Client: My target is a bacterial phage tail collar domain-containing protein.

Target sequence: MSEFFLGQIMMTGFAFAPRYFAQCNGQLLPINQNQALFSLLGTRFGGNGSTTFALPEMRGRTPLGFSPSADANWQPAPLPIGQSSGAENVSLLPSNLPAHNHLLECSSTAGNNRGPSGRSFGTNASTSGPATALYAAPGTLVAMNPATVAQAGGSQPHPNLQPYTTLNFCIALSGIFPSRS

Starting nanobody: DVQLVESGGGLVQPGGSLRLSCAYSGSLGDNFAIDWYRQAPGKERELVAGIFIDRITNADSTNYADSVKGRFTISRDSAKNTVYLQMNSLKPEDTAVYYCNAQATRNYRVVNYWGQGTQVTVSS

The predicted pose of the binder on its target:
Amino acid sequence: MSEFFLGQIMMTGFAFAPRYFAQCNGQLLPINQNQALFSLLGTRFGGNGSTTFALPEMRGRTPLGFSPSADANWQPAPLPIGQSSGAENVSLLPSNLPAHNHLLECSSTAGNNRGPSGRSFGTNASTSGPATALYAAPGTLVAMNPATVAQAGGSQPHPNLQPYTTLNFCIALSGIFPSRS
Amino acid sequence: DVQLVESGGGLVQPGGSLRLSCAYSGSLGDNFAIDWYRQAPGKERELVAGIFIDRITNADSTNYADSVKGRFTISRDSAKNTVYLQMNSLKPEDTAVYYCNAQATRNYRVVNYWGQGTQVTVSS
Repeated sequence: MSEFFLGQIMMTGFAFAPRYFAQCNGQLLPINQNQALFSLLGTRFGGNGSTTFALPEMRGRTPLGFSPSADANWQPAPLPIGQSSGAENVSLLPSNLPAHNHLLECSSTAGNNRGPSGRSFGTNASTSGPATALYAAPGTLVAMNPATVAQAGGSQPHPNLQPYTTLNFCIALSGIFPSRS
Repeated sequence: DVQLVESGGGLVQPGGSLRLSCAYSGSLGDNFAIDWYRQAPGKERELVAGIFIDRITNADSTNYADSVKGRFTISRDSAKNTVYLQMNSLKPEDTAVYYCNAQATRNYRVVNYWGQGTQVTVSS
């Protein structure tokens, strides 16, 4: 078939649009000179709907099949034509972290040294001598030195792009008007 | 940085004429639209007239709201980077704040720019 439908999108391996096509670069077109194409695209890809409408912006984006209605077994939710979403970088929030903890550890040996360098807290228990009273009712609580549990992470964005190879997307500006049903 | 400056508004009697100017500065690229909108008190902003400018072909495309066809004319002076709205046979219902809008591609995205507006009052 040597003819194309008006509004048909084609992928090519060359960096220009062939005759009767435009690259899908999100550019504006005048409605008055492209009324048939506008009747197909509307403002789904942008434009003001009075003077202008836009072609799809495919540079640096992945196409996705649209879904006008939800099947009971279908996920995700319906996706209309022209919807744009996703992010190239993502920052994690505290709510995105898996459940985790950080254990304070001590030695199973009873304390026997006053200096901390190279050492851990020992137990308060003794095999033969009196234990030191270390516990109290909660009363008024105070924070220990904040450096006791060191801060980690800086919430820097990480890349969110899968491996890709780029192709050129072109849309037909002329061709057979697609009829419904 | 793109800026739009409207001028030419004022008070005029019914049947009179005004010419609005929208001077645009900065880069709008090779293809862009300059549209005039208006908003009367208590009403929604509505399109009045628009011009799509193609600097490569110099083939402009204009459009008009039905309420102003035959009375208003949109044009441009590319040497001055200015779009004009010639408003003839003005009526009291044309009373509104008139806004200039530019729609263009910048950094591979479609963007809108708005002027601050100019008041047009048609009253005896």

What is the site like?

Consultant: It is mostly strands and loops, combining the target's hydrophobic Leu28, Leu29 and Pro30 with polar residues such as Asn48, Thr51 and Thr52. Numbering is sequential along each chain, not an antibody scheme. Every structure and binding effect here is computed, not measured.

Client: What would you expect nanobody replacements Ile51 to Asn and Phe52 to Leu to do to binding?

Consultant: Probably weaken it greatly. Ile51 only grazes target Thr51, but Phe52 rests against target Leu28, Leu29, Pro30 and Thr52. The candidate has no reliable bound arrangement. Losing the ring may be responsible, though neither replacement is isolated.

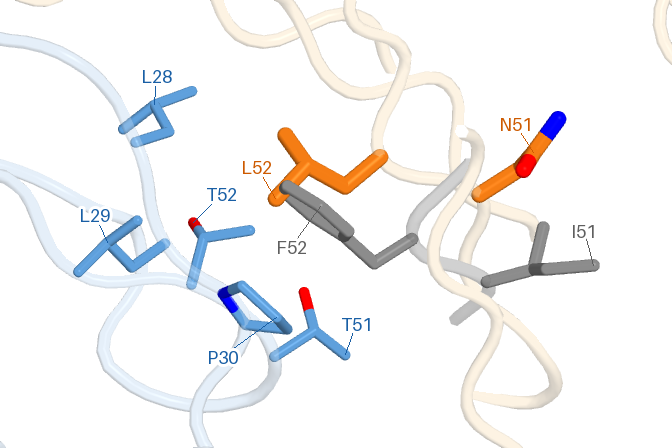
Phe52 to Leu and Ile51 to Asn near target Leu28, Pro30 and Thr51, with old side chains gray, new ones orange and target residues blue. Only one of the repeated predictions is pictured each time, with dashes for its possible hydrogen bonds; only those that persist from model to model count as bonds in the text.

Client: Does Ile56 to Ser with Thr57 to Ser outperform the parent sequence, our best so far?

Consultant: Yes, it is predicted to, and it becomes the parent sequence. Neither CDR2 position touches the target consistently, before or after, so contacts do not explain the gain.

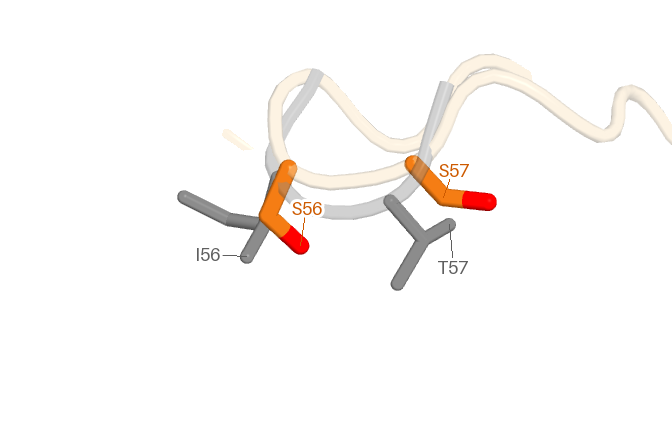
Ile56 to Ser and Thr57 to Ser, with no target residue close enough to draw.

Client: Does Asp35 to Gln with Tyr108 to Glu lose affinity?

Consultant: Yes, predicted affinity is lost. In CDR1, Gln35 keeps aspartate's hydrogen bonds to target Asn48 and Thr51, although binder Ala33 loses contact with Thr51. In CDR3, Tyr108 leans on target Arg59, whereas Glu108 sits near target Glu57. Repulsion between those negative charges may contribute.

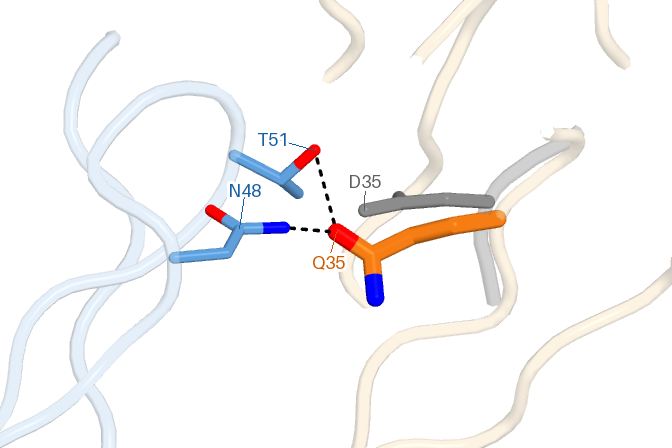
Asp35 to Gln beside target Asn48 and Thr51.

Client: For Asn31 to Ile with Tyr108 to Glu, which way does binding move?

Consultant: Sharply downward in the prediction, with no dependable placement. CDR1's Asn31 only brushes target Leu28. Glu108 may again be repelled, but its share is unknown.

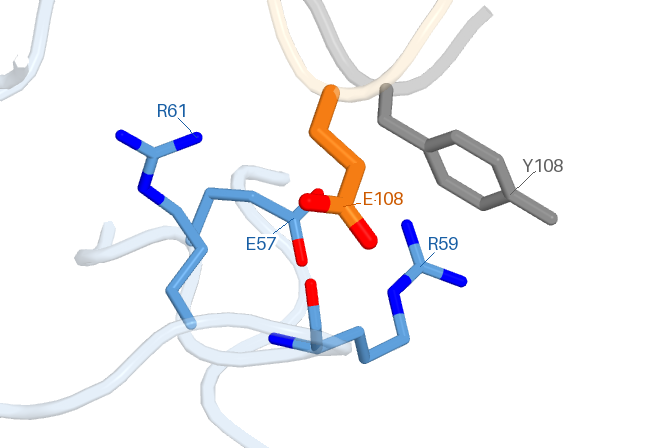
Tyr108 to Glu, laid onto the parent's pose near target Glu57, Arg59 and Arg61.

Client: What would you expect from Gly50 to Ile, Ile51 to Gln and Phe52 to Tyr?

Consultant: Probably much weaker binding. No convincing complex emerges. Gly50 lies just against target Thr51, so a branched side chain might crowd that loop, while tyrosine adds a hydroxyl near a largely hydrophobic patch. The three effects cannot be separated.

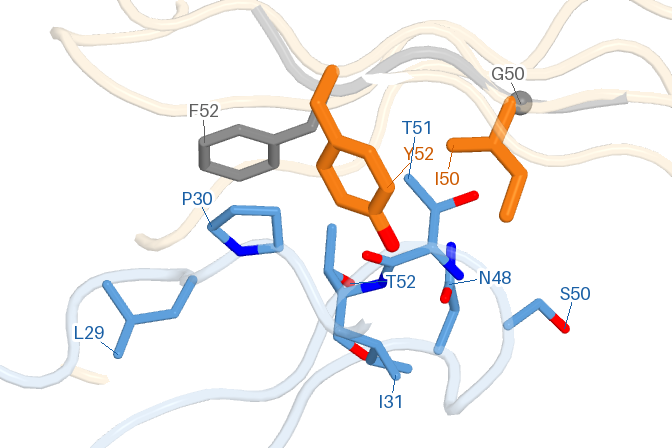
Phe52 to Tyr and Gly50 to Ile, laid onto the parent's pose near target Pro30, Thr51 and Thr52.

Client: Does Gln103 to Leu outperform the parent sequence?

Consultant: No, it is predicted to underperform badly, with no trustworthy pose. CDR3's Gln103 fits against target Leu28, Gly47 and Asn48, hydrogen bonding to the Asn48 backbone and to Thr52. Leucine's side chain can make neither bond, which suggests that the amide matters.

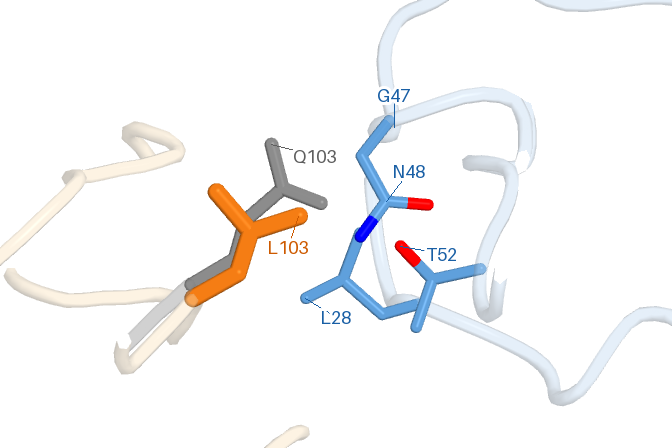
Gln103 to Leu among target Leu28, Gly47, Asn48 and Thr52.

Client: Does the candidate with Gly50 to Glu, Ile51 to Thr and Val110 to Thr lose affinity?

Consultant: Yes, a large loss is predicted, and its placement is uncertain. Glutamate brings bulk and charge beside target Thr51, while threonine adds polarity where CDR3's Val110 meets target Leu28. Any of the three could contribute.

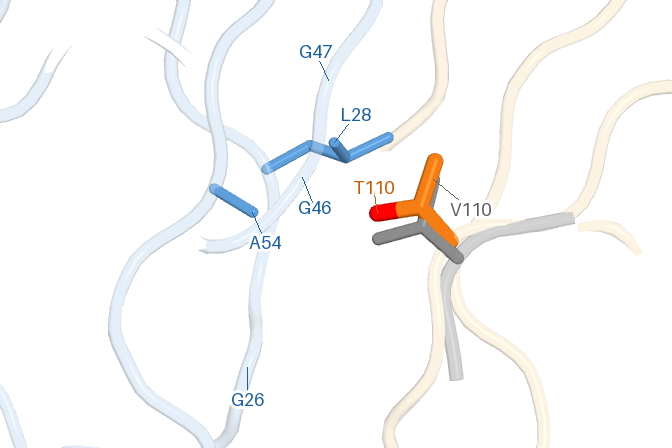
Val110 to Thr, laid onto the parent's pose near target Leu28, Gly46 and Gly47.

Client: For Gly50 to Lys alone, what is the direction of any change?

Consultant: Steeply downward: predicted binding deteriorates, leaving no credible pose. Glycine hardly touches target Thr51, so its value probably lies in leaving room for that loop.

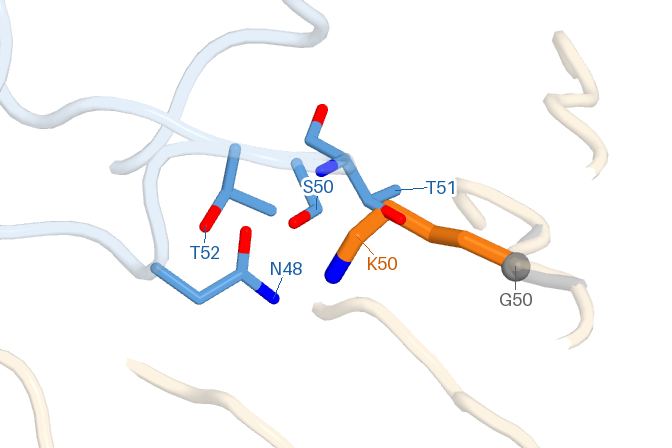
Gly50 to Lys, laid onto the parent's pose near target Asn48, Ser50, Thr51 and Thr52.

Client: What should Phe52 to Val with Tyr108 to Phe do to binding?

Consultant: Probably weaken it severely. The complex is unresolved. Position 108 keeps its ring, so I suspect valine is too small to cover target Leu28 through Pro30, though the pairing leaves that unproven.

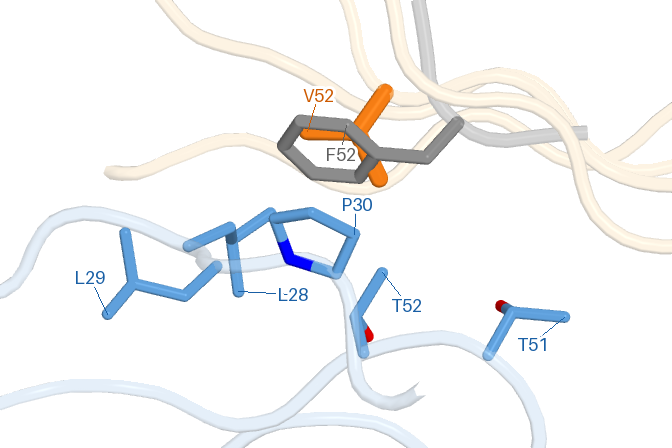
Phe52 to Val facing target Leu28, Leu29 and Pro30.

Client: Does Tyr108 to Asn outperform the parent sequence?

Consultant: No, they are predicted to perform alike, so the parent stays. Asparagine trades the ring's packing against target Arg59 for a hydrogen bond to it and contact with target Glu57. The ring appears dispensable.

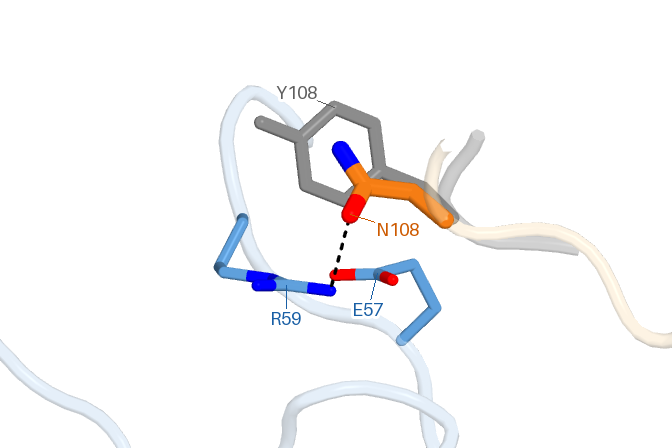
Tyr108 to Asn beside target Glu57 and Arg59.

Client: Does Tyr108 to Gly lose affinity?

Consultant: No, it gains predicted affinity and is carried forward. Glycine gives up the packing and merely skims target Asn25, Gly26, Glu57 and Arg59, while binder Arg109 approaches the like-charged target Arg61. These contacts do not explain the gain; perhaps glycine lets CDR3 bend more comfortably.

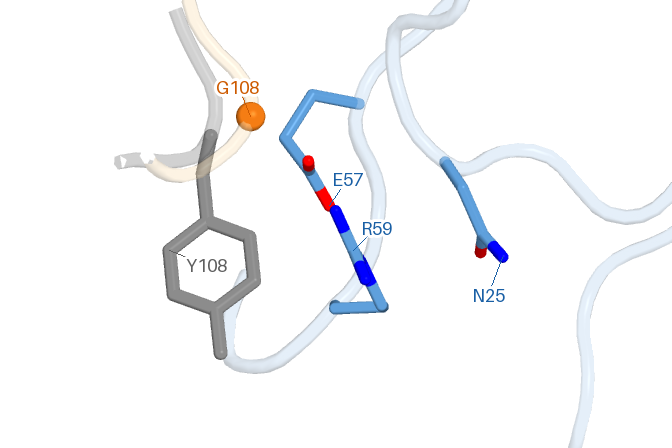
Tyr108 to Gly near target Asn25, Glu57 and Arg59.

Client: For Phe52 to Val, Ala104 to Ser and Gly108 to Asn, which way does binding go?

Consultant: Far downward, by prediction, with no reliable arrangement. Ala104 scarcely reaches target Leu28. Losing the ring at 52 and the favorable Gly108 are plausible causes, neither isolated here.

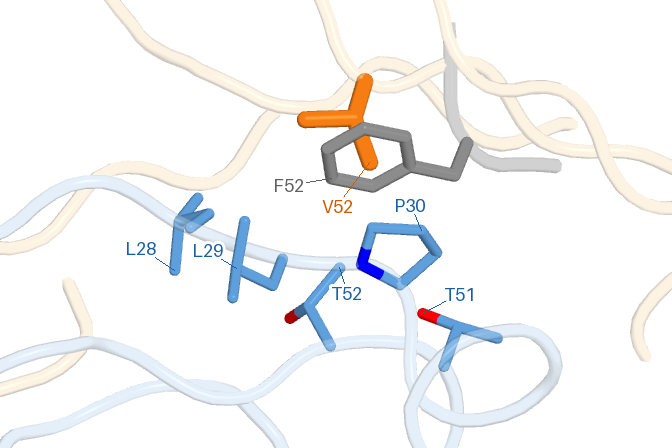
Phe52 to Val near target Leu28, Pro30 and Thr52.

Client: What would you expect from Gly50 to Val with Gly108 to Phe?

Consultant: Probably far weaker binding. No pose is convincing. Both replacements put bulk where glycine lightly meets the target, and valine may crowd target Thr51.

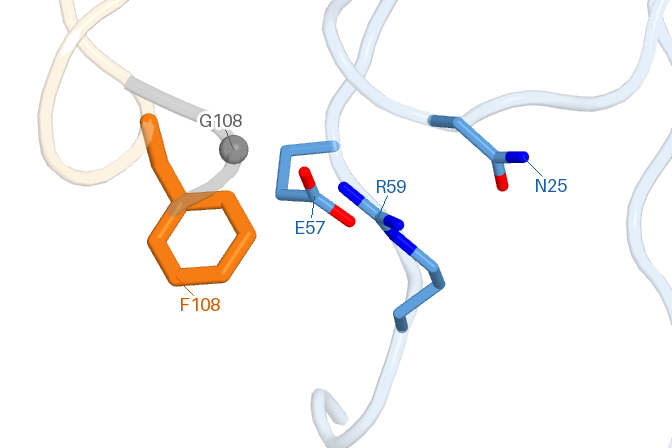
Gly108 to Phe near target Asn25, Glu57 and Arg59.

Client: Does combining Asp35 to His, Phe52 to Trp and Ala104 to Trp outperform the parent sequence?

Consultant: Yes, it outperforms in the prediction, and all three are kept. His35 lies against target Thr51 and retains that hydrogen bond, losing the one to Asn48. Trp52 covers target Leu28 through Pro30 and gives up Thr52, while its ring NH allows a hydrogen bond to the Leu28 backbone. Trp104, like alanine, only grazes Leu28.

Elsewhere, binder Ser61 gains a hydrogen bond to target Asn32. Target Thr51 loses its packing with binder Ala33 and a hydrogen bond with binder Asn63, and binder Gln103 leaves target Gly47. No single replacement can take the credit.

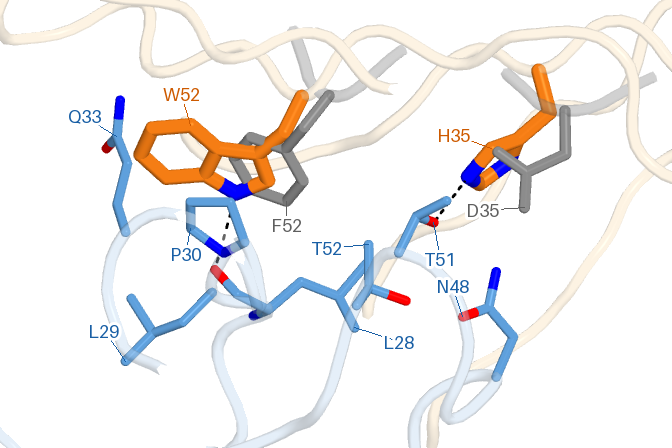
Phe52 to Trp and Asp35 to His near target Leu28, Pro30, Asn48 and Thr51.

Client: Does the candidate with Asn31 to Gln, Trp104 to Leu and Thr105 to Asn lose affinity?

Consultant: Yes, computed affinity falls. Positions 31 and 104 remain marginal contacts. CDR3's Thr105 sits against target Gly26 and hydrogen bonds to its backbone, whereas asparagine only brushes that stretch, which may explain the loss.

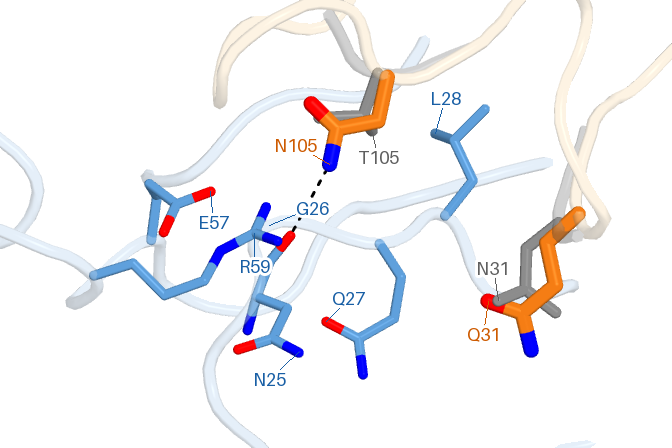
Thr105 to Asn and Asn31 to Gln near target Asn25, Gly26 and Gln27.

Client: For Trp52 to Phe, what is the direction of any change?

Consultant: No clear change is predicted, so Trp52 stays. Phenylalanine loses the backbone hydrogen bond to target Leu28 but regains target Thr52. Both rings cover Leu28 through Pro30, suggesting that coverage matters more than the bond.

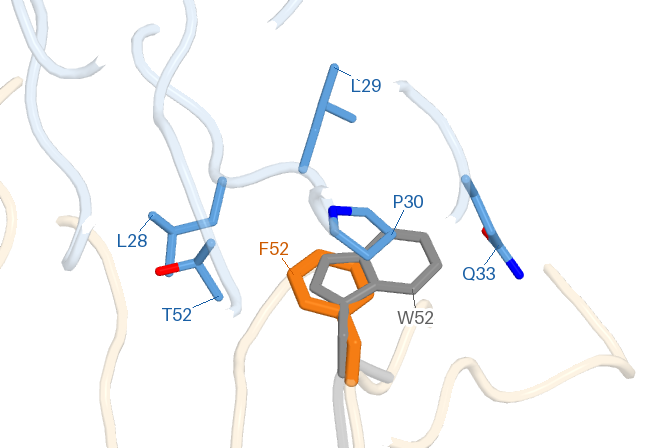
Trp52 to Phe against target Leu28, Leu29, Pro30 and Thr52.

Client: Which design is best overall?

Consultant: The one carrying His35, Trp52, Ser56, Ser57, Trp104 and Gly108. It is predicted to bind far better than the start, with moderate confidence in its interface.

Final sequence: DVQLVESGGGLVQPGGSLRLSCAYSGSLGDNFAIHWYRQAPGKERELVAGIWIDRSSNADSTNYADSVKGRFTISRDSAKNTVYLQMNSLKPEDTAVYYCNAQWTRNGRVVNYWGQGTQVTVSS

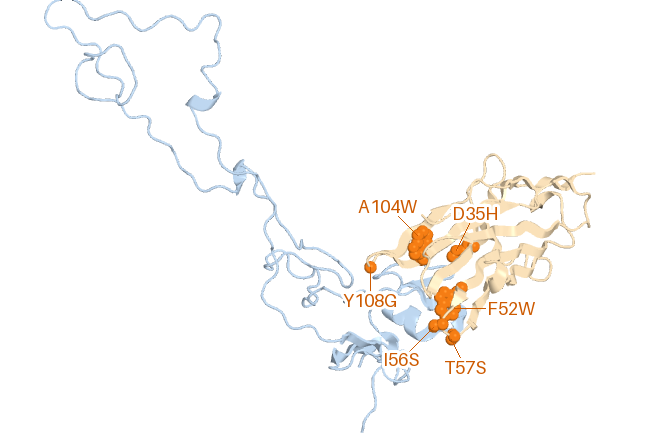
The final complex, with the target pale blue, the binder pale orange and side chains that differ from the start as orange spheres.

Client: What does this target want from a binder?

Consultant: The predictions favor an aromatic ring, Phe or Trp, at binder position 52 over target Leu28 through Pro30, and Gln103's amide bonding to target Thr52. Hydrogen bonds support them: binder His35 to target Thr51, binder Ser61 and the Thr62 backbone to target Asn32, and binder Thr105 to target Gly26. Binder Val110 adds hydrophobic contact with target Leu28.

They also favor glycine at binder positions 50 and 108, and the serine pair at 56 and 57. They argue against Lys50 and Leu103 directly and, from combined replacements only, against other bulky residues at 50, Leu or Val at 52, and a negative charge at 108.